The target was a DUF2384 domain-containing protein from Enterobacteriaceae, possibly just one domain of it: MLTKNDVIQKATELFEGNESAALNWFNEPNRALQWKPPSEIMDSEEGALMVATLILRIEHGVYS

The starting binder was a nanobody: EVQLLESGGGLVQPGGSLRLSCAASGFTVRKYTMSWVRQAPGKGPEWVSGIFENTDDTYYAASVKGRFTISRDNSKNTLYLQMNSLRAEDTAVYYCARFDFDGWELTYEPRGQGTLVTVSS

Predicted complex (target, then binder):
């Protein structure tokens, strides 16, 4: 199971270890999530899956 | 072209089991986060289960956790949903869906006709 900490760690890696930037991203409305911040939707397994998928797609330079 | 074909639905008694299949073509199932979504008569779509791309990490709605198992067979490019301990409230058309970025939004959109599951005594 993907945990909230796992997703936070993935976001931190996206910002090359910049935790402040990762937390800002995590708490800001995100267009790909229908303008909800990742932090708002993380408590459900569907939400965690959506956020993890978004992070992976951004990391690889792909919005598909 | 991307195509998804759901099958395996039918009429089953409460407590019974079914295995649904989703045969995919036009893309590699392993490379995409995939989900099962269901739509009961007169209701909106409900996410049921998902499987993360490039891994075997699986996710479930609370209503089905412990009863349903999502899996995929990469050699057959096919997604499965094993449904056990079925209840009347599981009656729905079941669709498989691929996670996509459609322009600006991360979405999943069923592309097949779905497969009907009816749970009735």
């Amino acid at each position: 199971m993907l945990t909230k900490n796992d997703v936070i760690q993935k976001a931190t890696e996206l910002f090359e270890g910049n935790e402040s930037a990762a937390l800002n991203w995590f708490n800001e409305p995100n267009r790909a999530l229908q303008w909800k911040p990742p932090s708002e939707i993380m408590d459900s397994e569907e939400g965690a899956l959506m956020v993890a998928t978004l992070i992976l797609r951004i990391e690889h330079g792909v919005y598909s | 072209e991307v195509q998804l074909l759901e099958s395996g639905g039918g009429l089953v008694q409460p407590g019974g089991s079914l295995r649904l299949s989703c045969a995919a073509s036009g893309f590699t199932v392993r490379k995409y986060t995939m989900s099962w979504v269901r739509q009961a008569p007169g209701k909106g779509p409900e996410w049921v289960s998902g499987i993360f791309e490039n891994t075997d990490d699986t996710y479930y709605a609370a209503s089905v956790k412990g009863r349903f198992t999502i899996s995929r067979d990469n050699s057959k490019n096919t997604l499965y949903l094993q449904m056990n301990s079925l209840r009347a409230e599981d009656t729905a058309v079941y669709y498989c869906a691929r996670f996509d970025f459609d322009g600006w939004e991360l979405t999943y959109e069923p592309r097949g006709q779905g497969t009907l599951v009816t749970v009735s005594s």

Both chains are numbered sequentially, with no antibody numbering scheme. The site centred on a helical stretch of the target, where Leu49, Met50, Ala52, Thr53 and Leu56 formed a largely nonpolar surface between acidic Glu45 and Glu46 at one end and basic Arg57 at the other. The target's N-terminus and a loop carrying Arg31, Ala32 and Gln34 lay alongside. The nanobody met this site with its three binding loops, CDR1 to CDR3, and part of its framework. No experiment stands behind the structures or outcomes described here; all are predictions.

The mutant carrying Tyr59 to Gln, in CDR2, was predicted to bind far more tightly than the starting nanobody. Tyrosine had rested against the target's Leu2 and Leu49. Glutamine kept those contacts, reached target Met1 and Glu45, and hydrogen-bonded to the backbones of Leu2 and Glu45. Nearby, binder Asp57 gained a hydrogen bond to the target's Met1 backbone, and binder Phe52 met target Leu2. An amide can both donate and accept hydrogen bonds, which probably suited it to bridging the N-terminus and the helix. This mutant became the current lead.

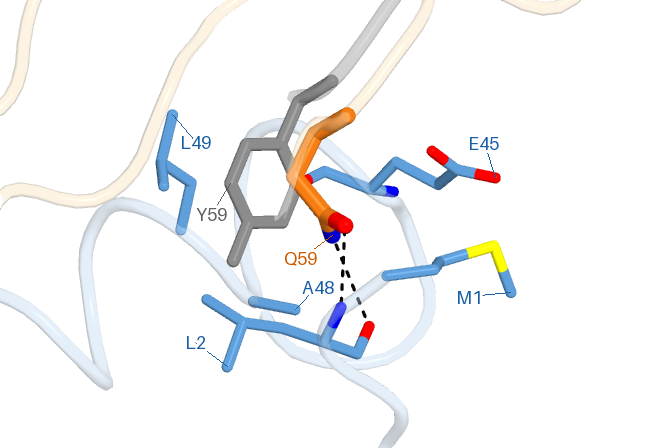
Tyr59 to Gln, with the old side chain gray, the new one orange, and target Met1, Leu2, Glu45, Ala48 and Leu49 blue. Throughout, dashed lines are the polar contacts of just the one model drawn; the text counts only contacts that most of the models share.

Phe99 to Trp, in CDR3, seemed to enhance predicted affinity. Both rings lay against target Met50, and the backbone hydrogen bond to target Arg57 persisted, but tryptophan touched target Leu49 in place of Thr53. Binder Phe101 also picked up target Leu54. The larger ring may have covered the nonpolar face of the helix more fully, and the mutation was carried forward.

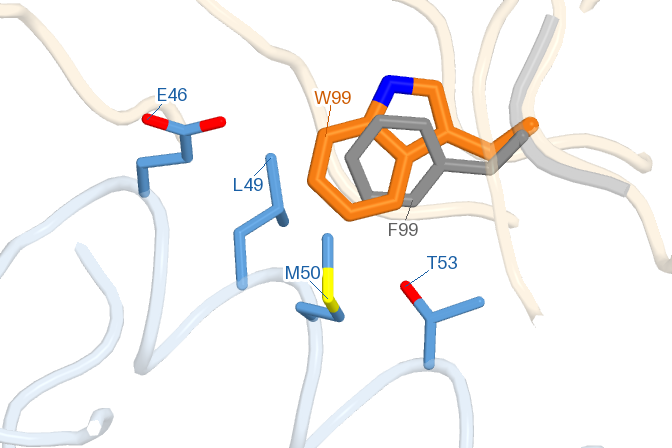
Phe99 to Trp, beside target Glu46, Leu49, Met50 and Thr53.

Asp57 to Gly, applied to the current lead, yielded a much looser binder in the predictions. This CDR2 aspartate had touched target Met1 and Leu2 and hydrogen-bonded to the Met1 backbone, whereas glycine made no lasting contact. Farther off, binder Glu105 lost its hydrogen bond to target Gln34. Removing the side chain probably weakened the hold on the target's N-terminus, and aspartate was retained.

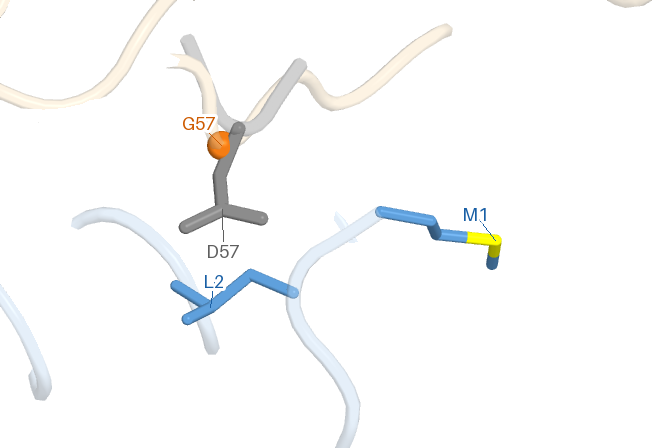
Asp57 to Gly, beside target Met1 and Leu2.

Predicted affinity for Phe52 to Tyr was severely compromised. The CDR2 phenylalanine had nestled among target Leu2, Lys10, Leu49, Ala52, Thr53 and Leu56. The mutant could not be placed reliably on the target, so its contacts were unknown. One possibility is that this mostly nonpolar patch offered neither room nor a partner for the added hydroxyl.

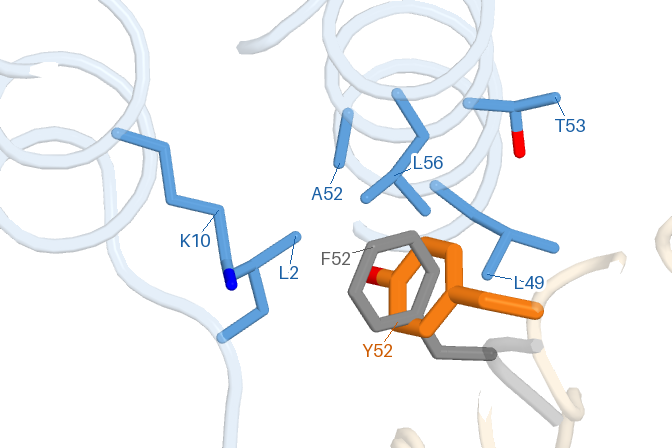
Phe52 to Tyr, with target Leu2, Lys10, Leu49, Ala52, Thr53 and Leu56.

The Trp99 to Pro mutant was expected to bind far less tightly than the current lead. Proline still touched target Met50 but gave up Leu49 and the backbone hydrogen bond to Arg57. Binder Asp100 also lost its salt bridge to target Arg57, and binder Glu105 let go of target Gln34. Proline is small and restricts the backbone, so it may have both uncovered the helix and reshaped CDR3.

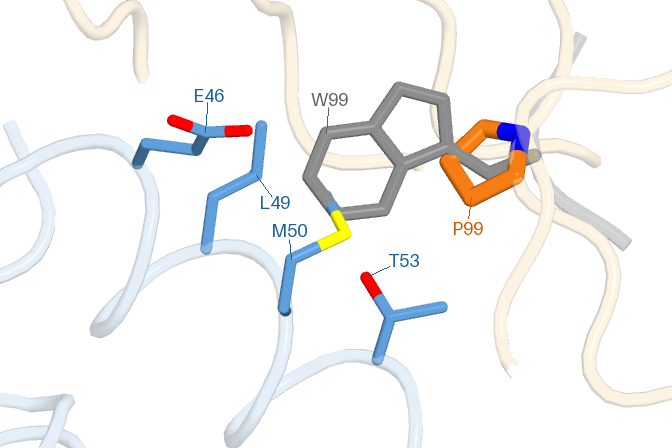
Trp99 to Pro, with target Glu46, Leu49, Met50 and Thr53.

Thr58 to Leu, in CDR2, appeared to diminish computed affinity sharply. Either residue only grazed target Met1 and Leu2, and the losses fell elsewhere. Binder Asp57 lost its hydrogen bond to target Met1, while framework Tyr60 and Lys65 lost their hydrogen bond and salt bridge, respectively, to target Glu45. This suggested that a residue with little contact of its own could still matter by positioning others.

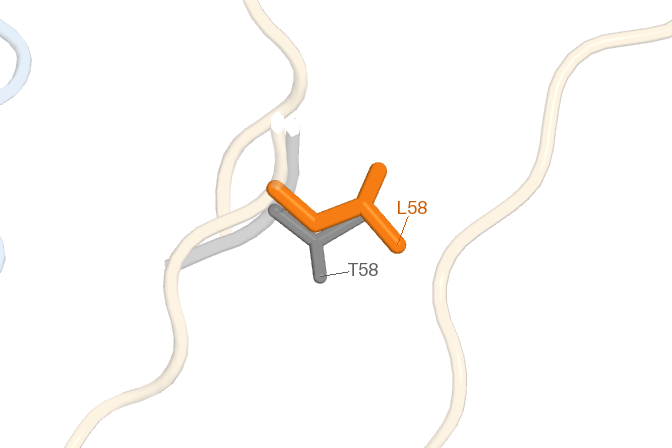
Thr58 to Leu, with no target residue near enough to be drawn.

Trp104 to Gln, in CDR3, gave a binder modelled as about equal to the current lead. Tryptophan had leaned on target Arg31, and glutamine kept that contact while adding a hydrogen bond to it. The polar interaction may have made up for the lost ring surface. With no clear gain, tryptophan stayed.

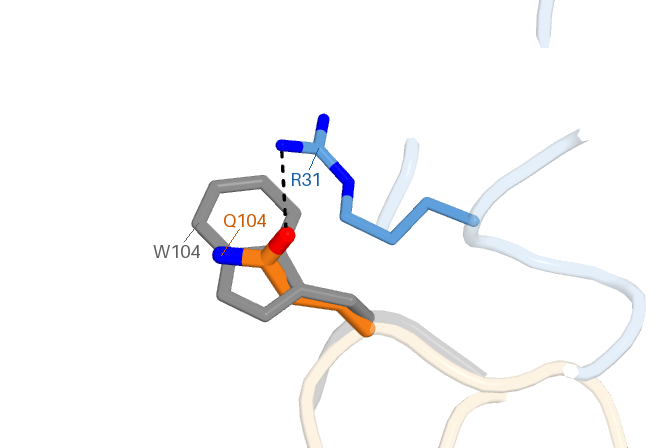
Trp104 to Gln, beside target Arg31.

For Glu105 to Pro, predicted binding was badly impaired. The CDR3 glutamate had lain against target Gln34 and hydrogen-bonded to it, and no trustworthy bound arrangement emerged for the mutant. Proline lacks glutamate's polar side chain, and it might also have disturbed neighbouring binder Leu106, whose backbone paired with that of target Ala32.

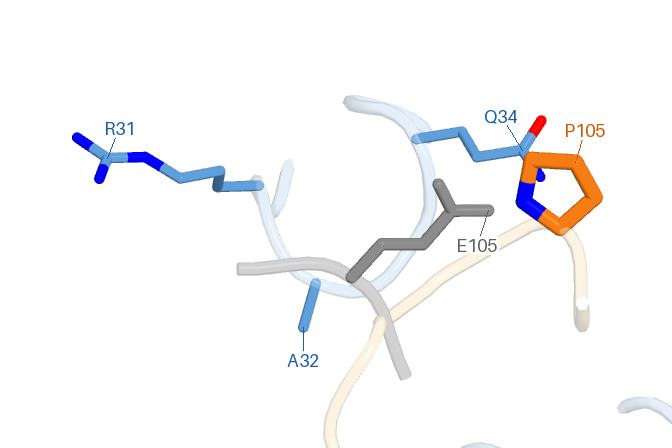
Glu105 to Pro, laid onto the earlier design's pose, with target Arg31, Ala32 and Gln34.

The Trp99 to Glu mutant was predicted to hold the target far more weakly than the current lead. Its position on the target was too uncertain to read contacts from. Tryptophan had covered target Leu49 and Met50, and a carboxylate would probably be costly to bury there, especially near the target's acidic Glu46.

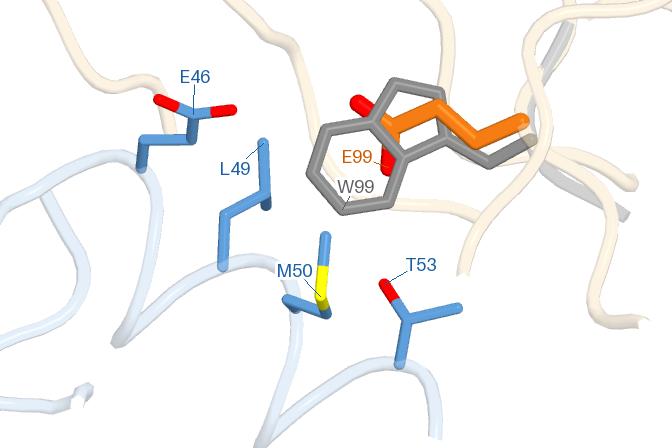
Trp99 to Glu, laid onto the earlier design's pose, with target Glu46, Leu49, Met50 and Thr53.

Thr58 to Phe seemed to lower modelled affinity. Like threonine, phenylalanine only brushed target Met1 and Leu2. Binder Asp57 again lost its hydrogen bond to target Met1, and binder Gln59 lost its bond to the target's Glu45 backbone and its contact with Leu49, although binder Phe101 gained target Tyr63. Leucine had fared worse despite being smaller, so bulk alone was an unlikely cause. Threonine may have better supported the local shape of CDR2.

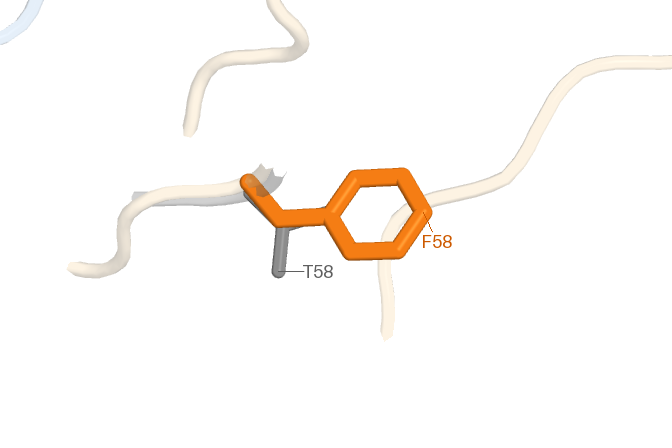
Thr58 to Phe, with no target residue within drawing distance.

Gln59 to Thr produced a far looser binder by computation. Threonine still touched target Glu45 and Leu49, but it no longer reached Leu2 or bonded to the Leu2 and Glu45 backbones. Binder Phe52 also lost target Leu2. Polarity alone was apparently not enough, as threonine was probably too short to span the gap that glutamine bridged.

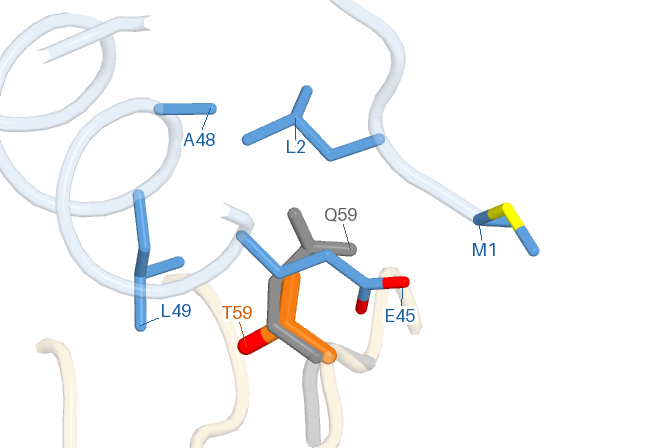
Gln59 to Thr, with target Met1, Leu2, Glu45, Ala48 and Leu49.

Predicted affinity for Asn54 to Gly, in CDR2, was improved. Asparagine had made no stable contact, and glycine merely skimmed target Leu56. Binder Gln59 picked up target Met1, while binder Thr33 stopped packing against target Thr53. These shifts did not explain the gain, though glycine may have eased a turn in the loop. The mutation joined Gln59 and Trp99 in the current lead.

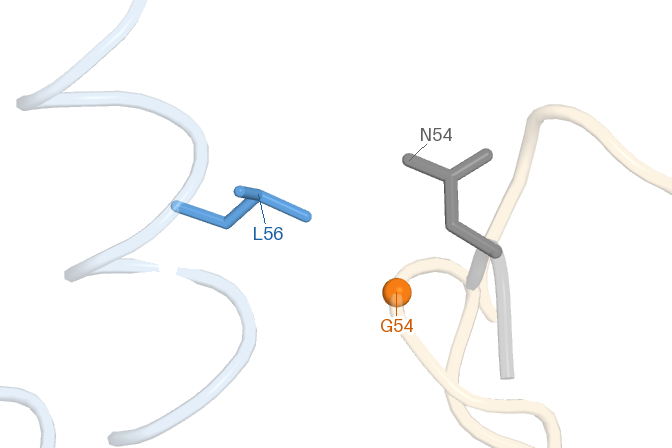
Asn54 to Gly, beside target Leu56.

The Phe101 to Lys mutant was expected to bind about as well as the current lead. The CDR3 phenylalanine had contacted target Ala32 and Arg57, whereas lysine lay against target Tyr63 and hydrogen-bonded to the Val62 backbone. Binder Asp100 lost its salt bridge to target Arg57. Gains and losses may have cancelled, and the mutation was not adopted.

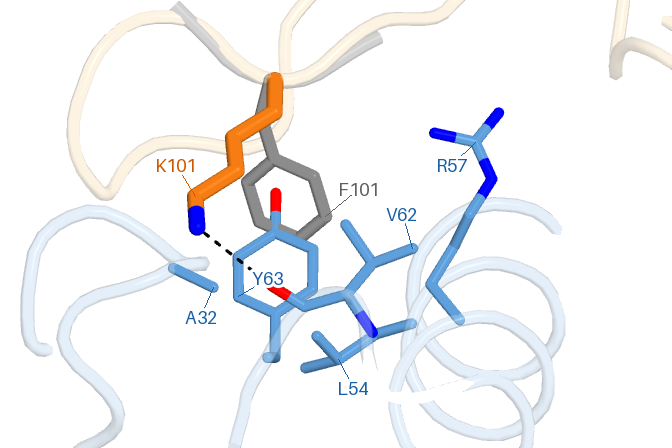
Phe101 to Lys, with target Ala32, Leu54, Arg57, Val62 and Tyr63.

Phe52 to Val appeared to reduce predicted affinity. The ring had reached target Leu2, Leu49, Ala52 and Leu56, but valine reached only Leu49. Binder Asp57 also released target Met1, and binder Gln59 lost its bond to the target's Glu45 backbone. New contacts from binder Thr33, Trp47 and Glu53 did not compensate. Valine was suitably nonpolar but probably too small for the space.

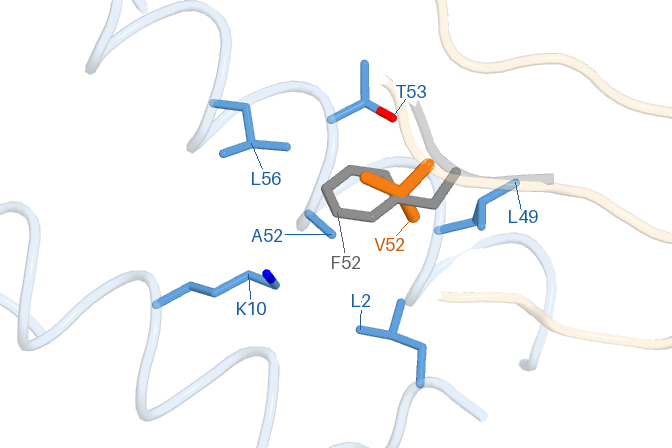
Phe52 to Val, with target Leu2, Lys10, Leu49, Ala52, Thr53 and Leu56.

Ser35 to Tyr, in CDR1, yielded a binder computed to be much weaker. Serine had sat just within reach of target Leu49, and the mutant had no dependable binding geometry. A light contact need not mean spare room, and the large ring may have crowded the target's helix or the nanobody's own side chains.

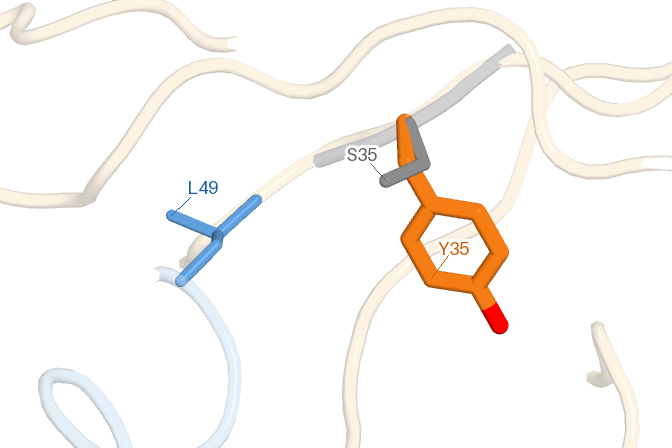
Ser35 to Tyr, laid onto the earlier design's pose, with target Leu49.

With Tyr108 to Val, modelled affinity was heavily compromised. This CDR3 tyrosine had hydrogen-bonded to target Glu46 and rested on Met50, while valine kept no consistent contact. Binder Glu105 lost target Gln34 and binder Leu106 lost target Thr53, which binder Phe101 now touched. Tyrosine's ring and hydroxyl seemed well matched to a spot where nonpolar surface met an acid.

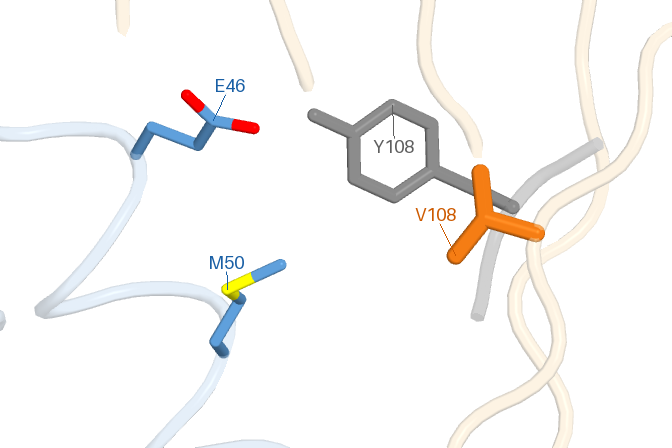
Tyr108 to Val, beside target Glu46 and Met50.

The Gln59 to Tyr mutant, which restored the starting residue, was predicted to bind less tightly than the current lead. Tyrosine touched target Met1, Glu45, Ala48 and Leu49 and bonded to the Leu2 backbone, but not to that of Glu45. Binder Phe52 lost target Leu2 and binder Asp57 lost target Met1, despite added packing by binder Thr33 and Tyr108. Glutamine's advantage thus seemed to lie partly in the contacts it allowed its neighbours.

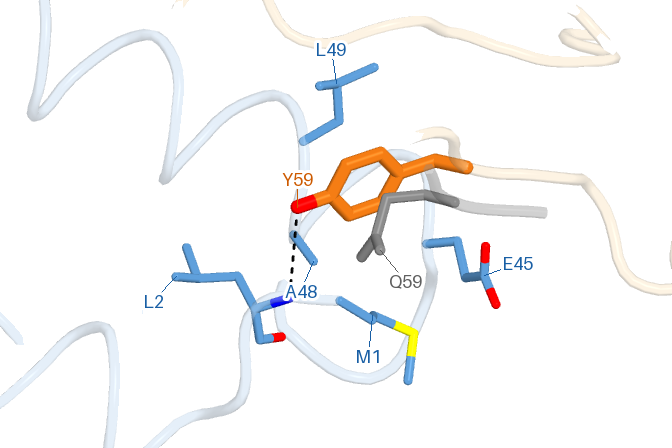
Gln59 to Tyr, with target Met1, Leu2, Glu45, Ala48 and Leu49.

Asp57 to Trp seemed to weaken predicted binding greatly. Tryptophan still touched target Met1 and Leu2 and also reached Asp6, but the hydrogen bond to the Met1 backbone was gone. Binder Phe52 lost target Leu2, and binder Gln59 lost target Met1 and its bond to Glu45, although binder Glu53 gained packing against target Arg57. Together with the glycine result, this pointed to a need for a compact hydrogen-bonding group here.

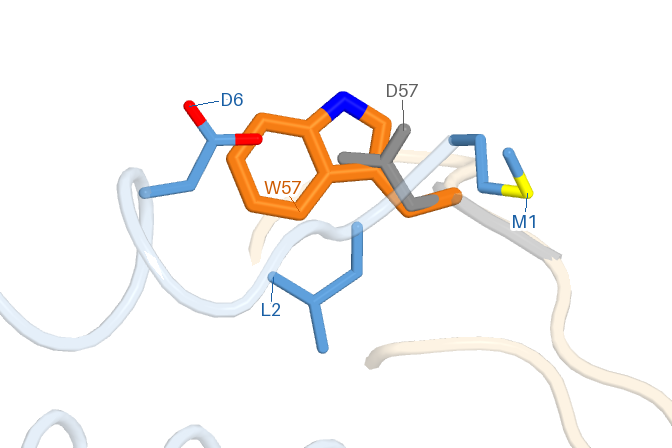
Asp57 to Trp, with target Met1, Leu2 and Asp6.

The best design overall combined Asn54 to Gly, Tyr59 to Gln and Phe99 to Trp. It was predicted to bind far more tightly than the starting nanobody, with a confidently modelled interface.

Its sequence was: EVQLLESGGGLVQPGGSLRLSCAASGFTVRKYTMSWVRQAPGKGPEWVSGIFEGTDDTQYAASVKGRFTISRDNSKNTLYLQMNSLRAEDTAVYYCARWDFDGWELTYEPRGQGTLVTVSS

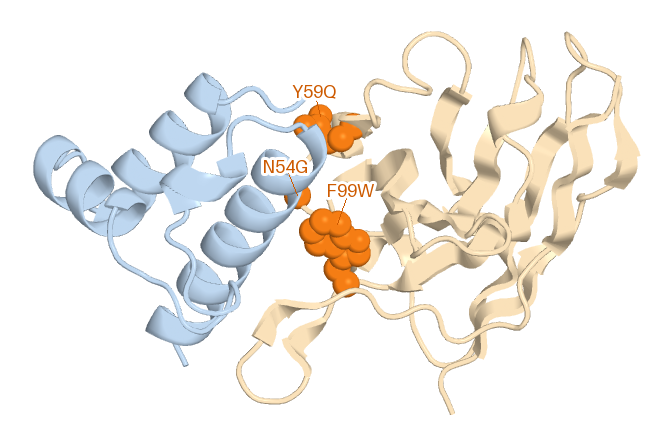
The whole final complex, with the target pale blue, the nanobody pale orange and the side chains that differ from the start as orange spheres.

Against this target, the predictions favored aromatic cover for the nonpolar face of the helix. That meant binder Phe52 over target Leu49, Ala52 and Leu56, binder Trp99 over target Leu49 and Met50, and binder Tyr108 between target Met50 and Glu46. Around this core they favored polar side chains of suitable reach, with binder Asp57 and Gln59 bonding to the target's backbone at Met1, Leu2 and Glu45, and binder Glu105 meeting target Gln34. Salt bridges from binder Glu53 and Asp100 to target Arg57, and from binder Lys65 to target Glu45, flanked the core but were not tested directly.

In the nanobody, the predictions also preferred glycine at 54, threonine at 58 and small serine at 35, and they tolerated lysine at 101 or glutamine at 104. They disfavored proline at 99 or 105, an acid at 99, an added hydroxyl at 52, shorter side chains at 52, 57, 59 or 108, and bulky replacements at 35, 57, 58 or 59.